The target is a bacterial response regulatory domain-containing protein.

Target sequence: MSESAILCVDDEVVILDSLKEQLKRKFGDRFIYEVAESADEAWEVIEELQQDEIQVIAIVSDWLMPGIKGDEFLIQIHQRFPQLITVMLTGQADEEAIERAKKQANLHACLHKPWTEQELTQIITSALD

Starting minibinder sequence: SRVMEAMLRFKRNPTEEAKEEALEELYKFLVENGILSEEEAEEVVEALREMDIEEFNEKVPDLIIMVHFYLR

Predicted starting complex, target first:
Amino acid sequence: MSESAILCVDDEVVILDSLKEQLKRKFGDRFIYEVAESADEAWEVIEELQQDEIQVIAIVSDWLMPGIKGDEFLIQIHQRFPQLITVMLTGQADEEAIERAKKQANLHACLHKPWTEQELTQIITSALD
Amino acid sequence: SRVMEAMLRFKRNPTEEAKEEALEELYKFLVENGILSEEEAEEVVEALREMDIEEFNEKVPDLIIMVHFYLR
């Protein structure tokens, strides 16, 4: 059986570390937990995981990052990997822009900042059903 | 911020002393920023204080996320 990964994308390391801890406590060794500090790095991580025959099954990505925005990144992800679970981390952003991104990226969910471990892991659990 | 620094210090060295420092700074953070009343903040901090080191460590990511996005 191939291994599966969850990828977290956020430009702030303290947030990436916290996401990884929350996911790992709930799901343990069921997944590999990878992080990326930008959309460009995220694509590099995805390519590396594919080379290692590790399937990315979910991406949790921040809405606003330097360079390409998180909604644009997730739209690109959906176009290439239509079955991949995508979750957007949102703040007080424009709700109309968020709704457009939800439709275009076919988001599984939006997770509002700040979030708890339970909120994050329940979203992932629901997508795995 | 002092509360974020205290939380990170606890993560690096999870001791009862580091936990108490983090809780003192969390109390101040919650009250000084109007997030909770003094009574509500005391209840939250006391509930966290009653946790052992391992239980408290499990809550630290939630606390870091809350503090981080409030300060932004």

All structures and binding effects described here are computational predictions, not measurements.

## Trial 1: P61T

Against the starting design, P61T is predicted to make a better binder. In binder helix 4, P61 rests against target S18, E21 and Q22. Threonine keeps these contacts and adds a hydrogen bond to E21. It also restores the backbone NH that proline lacks, so either the new bond or a more regular helix may account for the gain. Nearby, binder E58 loses its backbone hydrogen bond to target R25 and settles against the like-charged target E117, while binder D62 is no longer close to that charge. The P61T variant becomes the baseline, the design on which further mutations are made.

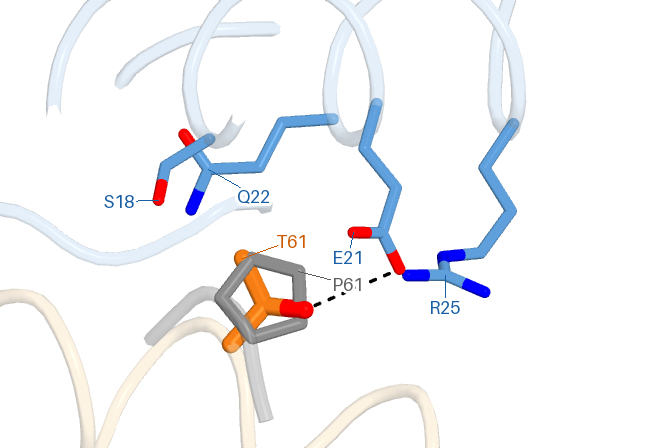
P61T beside target S18, E21, Q22 and R25, with the old side chain in gray, the new one in orange and target residues in blue. Throughout, dashed lines are the polar contacts of just the one model drawn; the discussion ignores those that don't recur across predictions.

## Trial 2: H68L

The predicted effect of H68L is much weaker binding. H68, near the end of binder helix 4, hydrogen-bonds to target E12 and lies against E12, V14 and I15. Leucine retains the hydrophobic contacts with V14 and I15 but loses E12 altogether, which suggests that those nonpolar contacts alone are insufficient here. The baseline keeps H68.

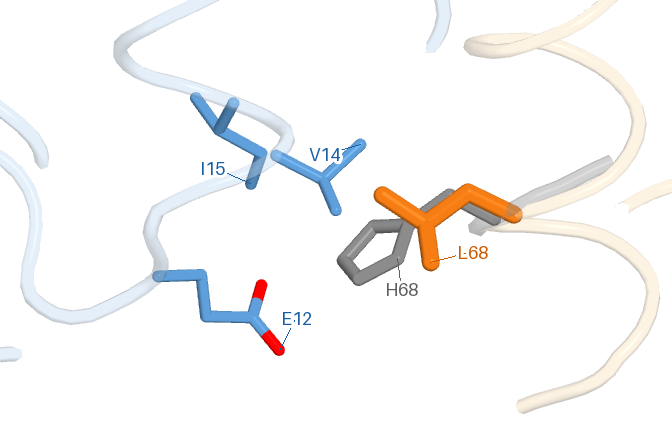
H68L with target E12, V14 and I15.

## Trial 3: F69Y

Predicted binding strength for the F69Y variant is higher than for the baseline. At this helix 4 position, both rings sit against target I15, K113, P114 and W115, and the added hydroxyl makes no evident hydrogen bond. Elsewhere, binder E58 loses its contact with target E117, which may ease repulsion, but the contacts of residue 69 itself do not explain the gain. F69Y is carried forward.

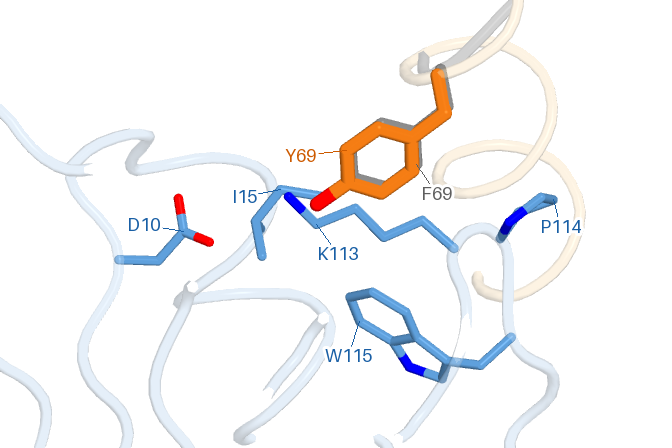
F69Y among target D10, I15, K113, P114 and W115.

## Trial 4: T61H

Relative to the baseline, T61H is predicted to give a far poorer binder. Histidine still touches target S18 and E21, but its hydrogen bond goes to S18 instead of E21, and contact with Q22 disappears. Binder K11 also loses its salt bridge to target E21, while binder R72 gains packing against target E12. The ring is plausibly too bulky for a site that accommodates proline and threonine. T61 is retained.

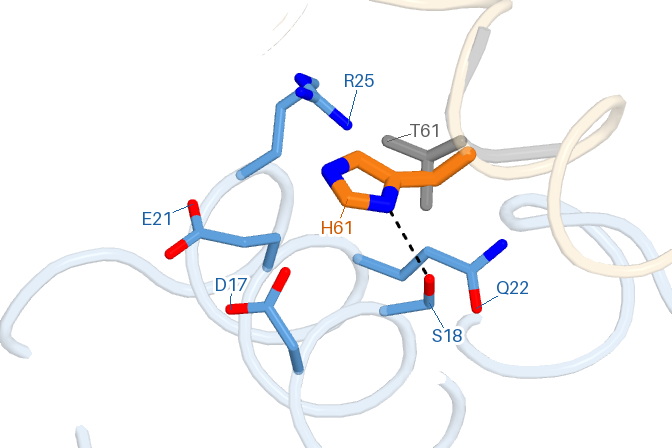
T61H with target D17, S18, E21, Q22 and R25.

## Trial 5: N57E and I65L

Together, N57E and I65L are expected to weaken binding sharply. Both lie in binder helix 4. Residue 57 only grazes target E21 and R25, before and after mutation. I65 fits against target S18, P114 and W115, whereas leucine, equal in size but differently branched, loses P114. Binder T61 also stops packing against target E21. A poorer fit at 65 is a reasonable explanation, although the paired change does not isolate it. Neither mutation is kept.

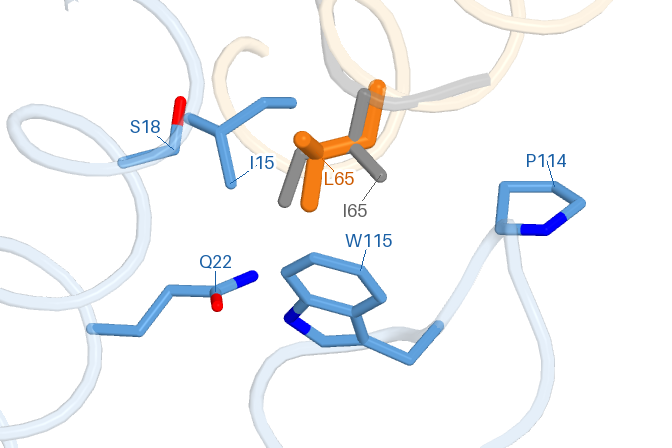
I65L with target I15, S18, Q22, P114 and W115.

## Trial 6: K11R

Modelled binding for the K11R variant seems level with the baseline. K11 reaches from binder helix 1 to form a salt bridge with target E21, close to the positive charge of target R25. Arginine gives up both the attraction and the repulsion and hydrogen-bonds to target S18 instead. Binder T61 meanwhile loses its hydrogen bond and packing with E21. These links to E21 thus appear replaceable, a caution against crediting the effect of P61T to its hydrogen bond alone. K11 stays.

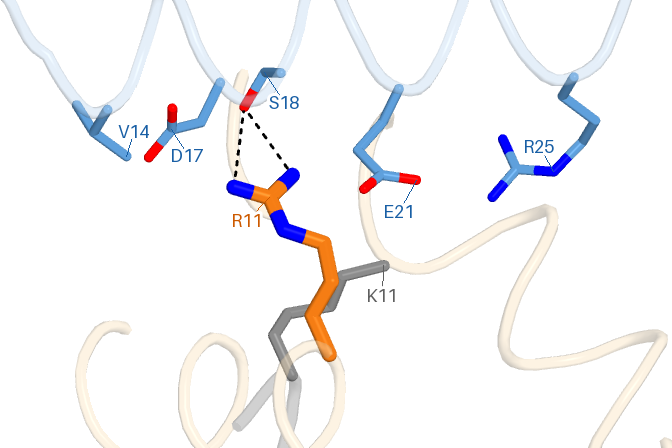
K11R with target V14, D17, S18, E21 and R25.

## Trial 7: E58A and M66F

Compared with the baseline, the combination of E58A and M66F is predicted to yield a better binder. Both positions are in helix 4. Alanine at 58 preserves contact with target R25 while removing a negative charge from the vicinity of target E117. At 66, methionine only brushes target P114, whereas phenylalanine packs against it, and aromatic rings generally pair well with proline. Either change or both could be responsible, and both enter the baseline.

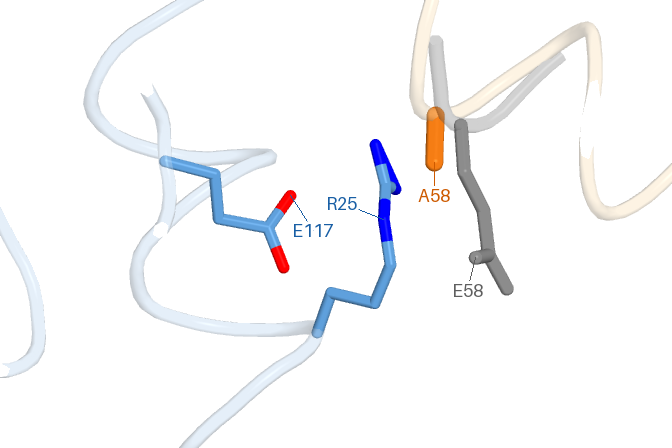
E58A with target R25 and E117.

## Trial 8: Y69W

Y69W is expected to make binding weaker. Binder Y69 contacts target I15, K113, P114 and W115. Tryptophan holds on to K113 and P114 and reaches target G91, but loses I15 and W115. The larger indole apparently cannot occupy the position shared by phenylalanine and tyrosine, between a target helix and the adjacent loop. The baseline retains Y69.

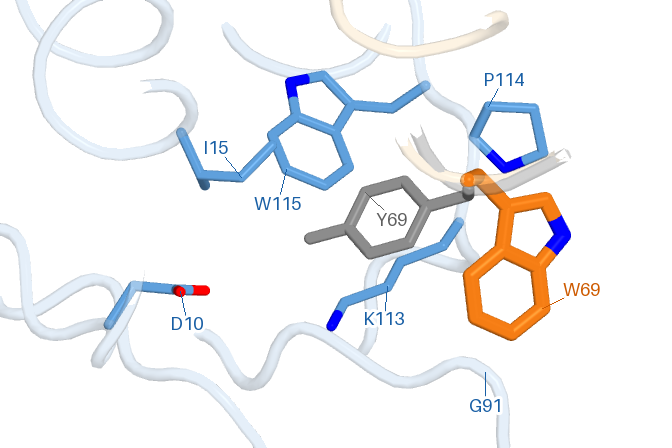
Y69W among target D10, I15, G91, K113, P114 and W115.

## Trial 9: A58L

Computed binding strength for the A58L variant is lower than for the baseline. Both alanine and leucine lie against target R25, and no other contact changes, so the contacts leave the loss unexplained. A larger hydrophobic group may be poorly suited to the charged surroundings of target R25 and E117. A58 is kept.

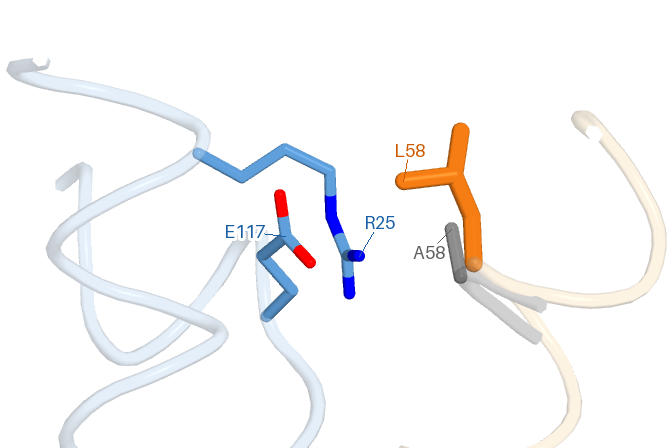
A58L with target R25 and E117.

## Trial 10: D62H

D62H is predicted to leave the design a much poorer binder than the baseline. From binder helix 4, D62 hydrogen-bonds to target Q22 and the backbone of target E117, and rests against T116. The histidine variant cannot be placed reliably on the target, so its contacts are unknown. A compact carboxylate is well suited to accepting these hydrogen bonds, and a larger, mostly neutral ring probably cannot reproduce the geometry. The mutation is not adopted.

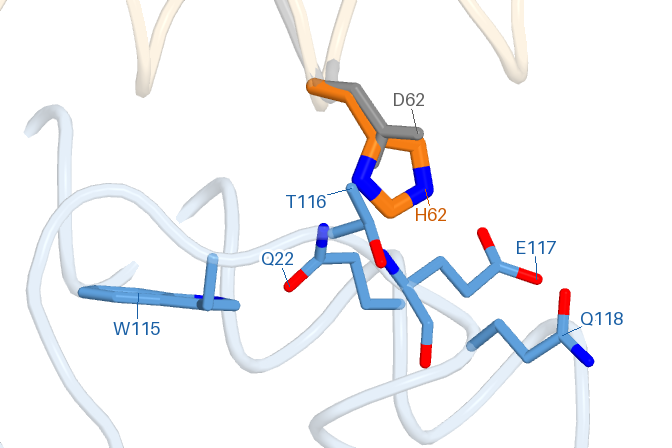
D62H, superimposed on the earlier design's pose, with target Q22, W115, T116, E117 and Q118.

## Trial 11: H68F

The expected effect of H68F is that binding becomes neither stronger nor weaker. Phenylalanine loses the hydrogen bond to target E12 and the contact with target V14, yet still packs against E12 and I15. Leucine in trial 2 also lacks the hydrogen bond, but does not pack against E12 and fares much worse. The comparison suggests that a flat ring lying against E12 matters more than the bond. H68 remains in the baseline.

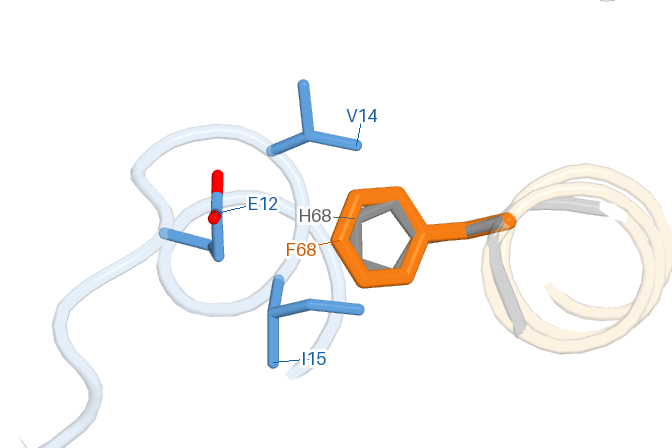
H68F with target E12, V14 and I15.

## Trial 12: E24R

Predicted binding for the E24R variant is about equal to that of the baseline. Residue 24 lies in binder helix 2 and has no persistent contact with the target as either glutamate or arginine, which probably explains why reversing its charge matters little. E24 is retained.

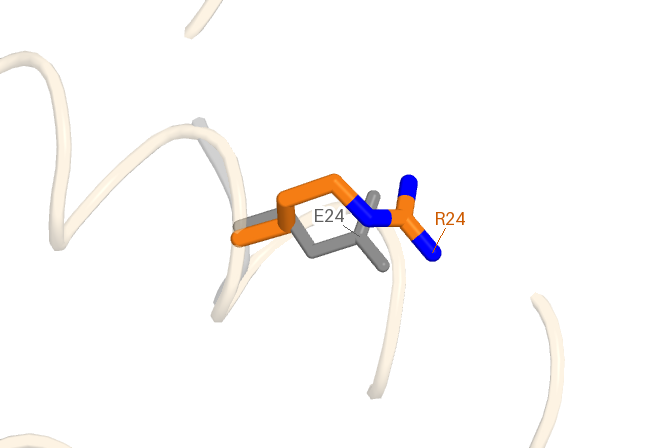
E24R, with no target residue near enough to be drawn.

## Trial 13: L63A

Against the baseline, L63A is predicted to leave binding essentially unchanged. Although residue 63 is next to D62 in binder helix 4, neither leucine nor alanine engages the target steadily. Consecutive helical residues point in different directions, so a tolerant position can adjoin a sensitive one. The baseline keeps L63.

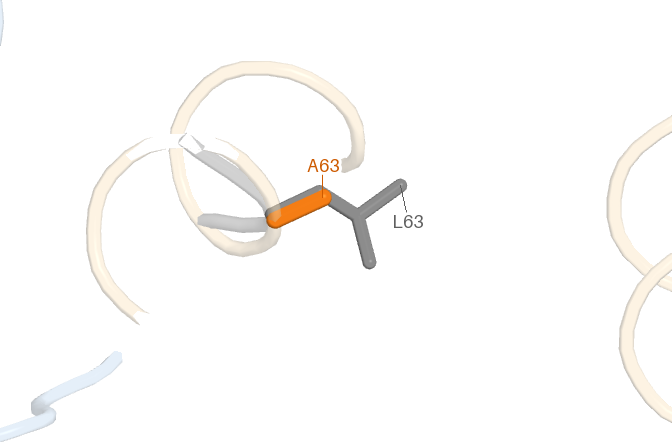
L63A, with no target residue within drawing range.

## Trial 14: P14R and H68F

P14R with H68F is expected to have little net effect on binding. Binder P14, in a loop, has no stable target contact, and arginine there only skims target E21. Binder F68 again lies against target E12 and I15, without the hydrogen bond or V14 contact of histidine. Elsewhere, binder N57 gains a hydrogen bond to target E21, and binder R72 loses its salt bridge to target E12. These changes may offset one another or may each be minor. Neither mutation is carried forward.

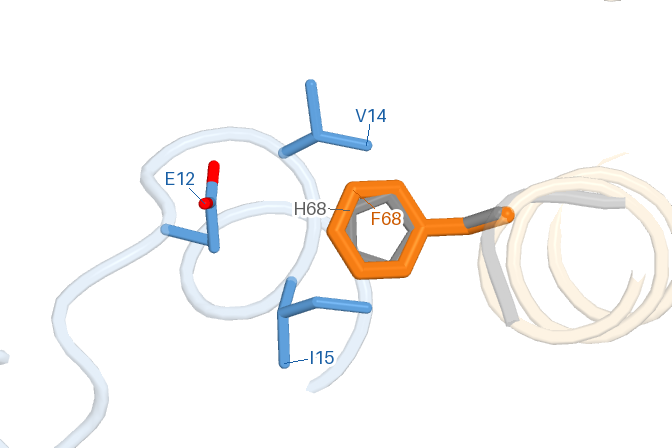
H68F in the P14R/H68F variant, with target E12, V14 and I15.

## Trial 15: E24R and H68F

Modelled binding strength with both E24R and H68F seems on a par with the baseline. Binder residue 24 still makes no lasting target contact, and F68 keeps the packing against target E12 and I15 while giving up V14 and the hydrogen bond. Mutations that are neutral separately are here also neutral together, and the baseline is unchanged.

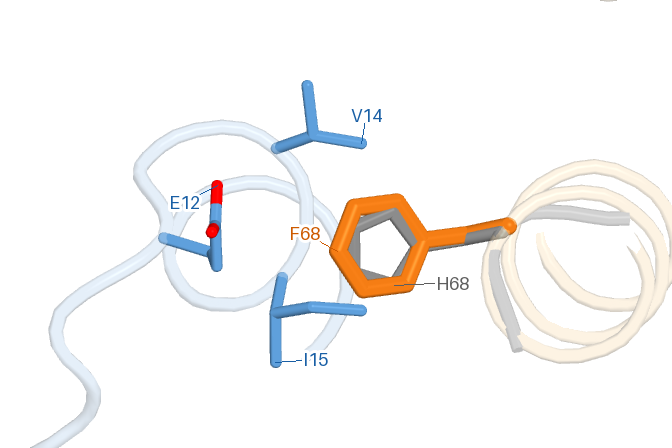
H68F in the E24R/H68F variant, with target E12, V14 and I15.

## Trial 16: N57D

N57D is predicted to give a binder comparable to the baseline. Binder N57 makes only glancing contact with target E21 and R25. Aspartate places a negative charge near E21 at no evident cost, perhaps because water screens the repulsion at the edge of the interface. N57 stays.

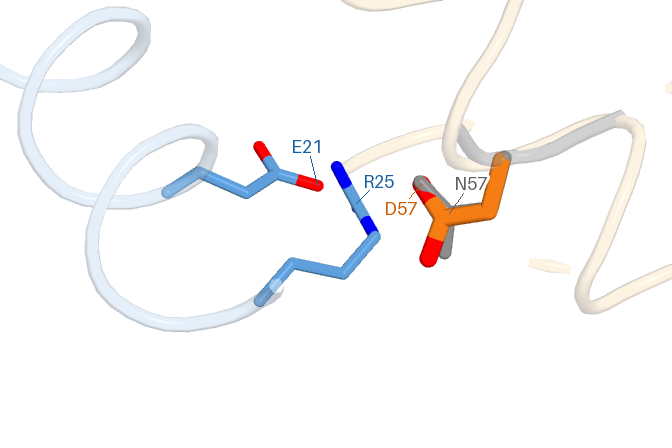
N57D with target E21 and R25.

## Trial 17: E42R

The expected result of E42R is that binding stays about the same. Position 42 is in binder helix 3, and neither side chain maintains contact with the target. As at binder position 24, a charge reversal outside the interface appears to be tolerated without benefit. It is not adopted.

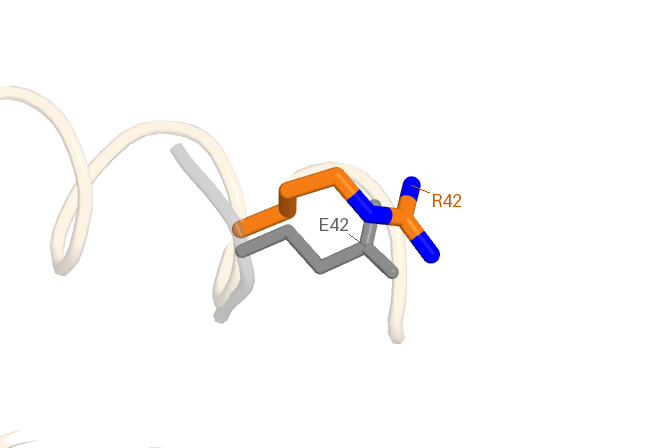
E42R, with no target residue close enough to show.

## Trial 18: N57D and H68F

Computed binding for the variant carrying N57D and H68F is roughly level with the baseline. Binder D57 again sits near the like charge of target E21. Binder F68 lacks the hydrogen bond to target E12 but here touches E12, V14 and I15, as histidine does. Phenylalanine variants fare alike with or without V14, so that contact seems to contribute little. Neither mutation is retained.

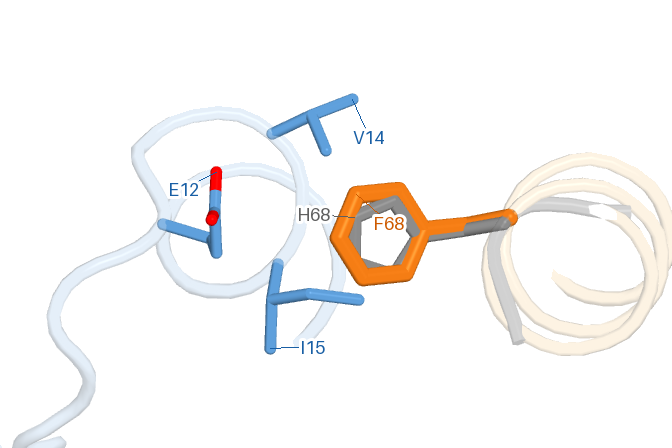
H68F in the N57D/H68F variant, with target E12, V14 and I15.

## Trial 19: D62L and I64R

Against the baseline, D62L with I64R is predicted to produce a far poorer binder. No dependable bound arrangement emerges, so the new contacts cannot be described. A leucine side chain cannot make the hydrogen bonds that binder D62 forms with target Q22 and the E117 backbone. Arginine adds length and charge where binder I64 only grazes target V14 and S18. In view of trial 10, loss of the aspartate may be enough to explain the result, but I64R could contribute. Both mutations are dropped.

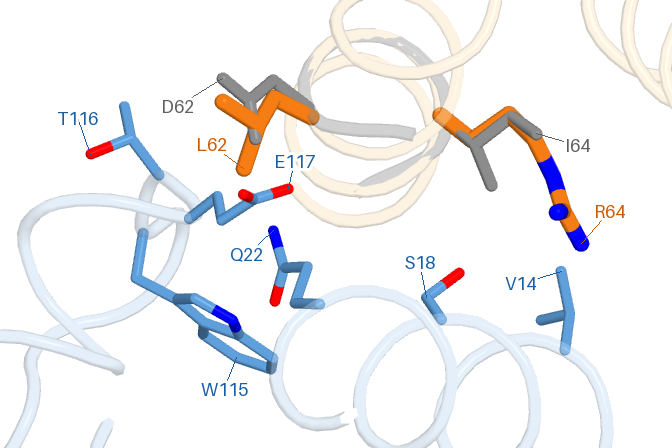
D62L and I64R, superimposed on the earlier design's pose, with target V14, S18, Q22, W115, T116 and E117.

## Final design and target preferences

The best design overall is that of trial 7, which carries E58A, P61T, M66F and F69Y. It is predicted to bind far better than the starting design, and its interface is modelled with confidence.

Final sequence: SRVMEAMLRFKRNPTEEAKEEALEELYKFLVENGILSEEEAEEVVEALREMDIEEFNAKVTDLIIFVHYYLR

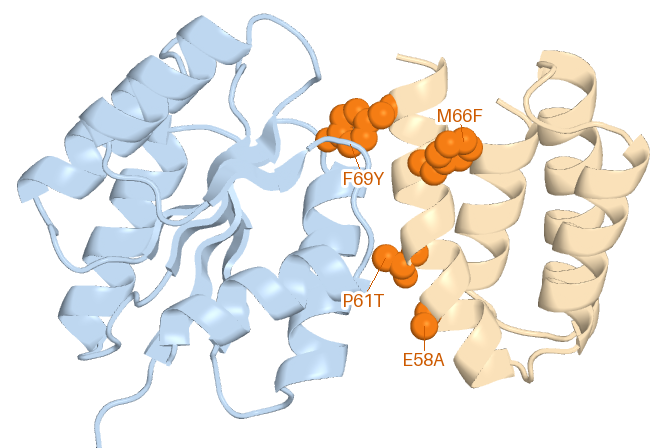
The final complex, with the target in pale blue, the binder in pale orange and side chains that differ from the start as orange spheres.

The predictions favor an interface carried by one face of binder helix 4, with compact residues toward the polar part of the target. Aspartate is preferred at 62, where it links target Q22 to the E117 backbone. Threonine is preferred at 61, where in the final model it lies against target S18 and Q22 and hydrogen-bonds to E21 and R25. At 58, facing target R25, alanine does better than leucine.

Further along the helix, the predictions favor close packing around target I15 and the K113 to W115 loop. Binder I65 meets target S18, P114 and W115, and binder F66 also touches P114, although its benefit is not separated from that of A58. Position 69 suits a single aromatic ring, preferably tyrosine. Position 68 suits a flat ring against target E12 and I15, either histidine or phenylalanine. The flanking salt bridges, binder K11 to target E21 and binder R72 to target E12, each appear dispensable when other contacts form.

The predictions argue against replacing binder D62, and against histidine at 61, leucine at 68 and tryptophan at 69. Leucine at 65 is also suspect, though it is tested only alongside N57E. The substitutions tried outside the interface, at binder positions 24, 42 and 63, offer no predicted gain in binding.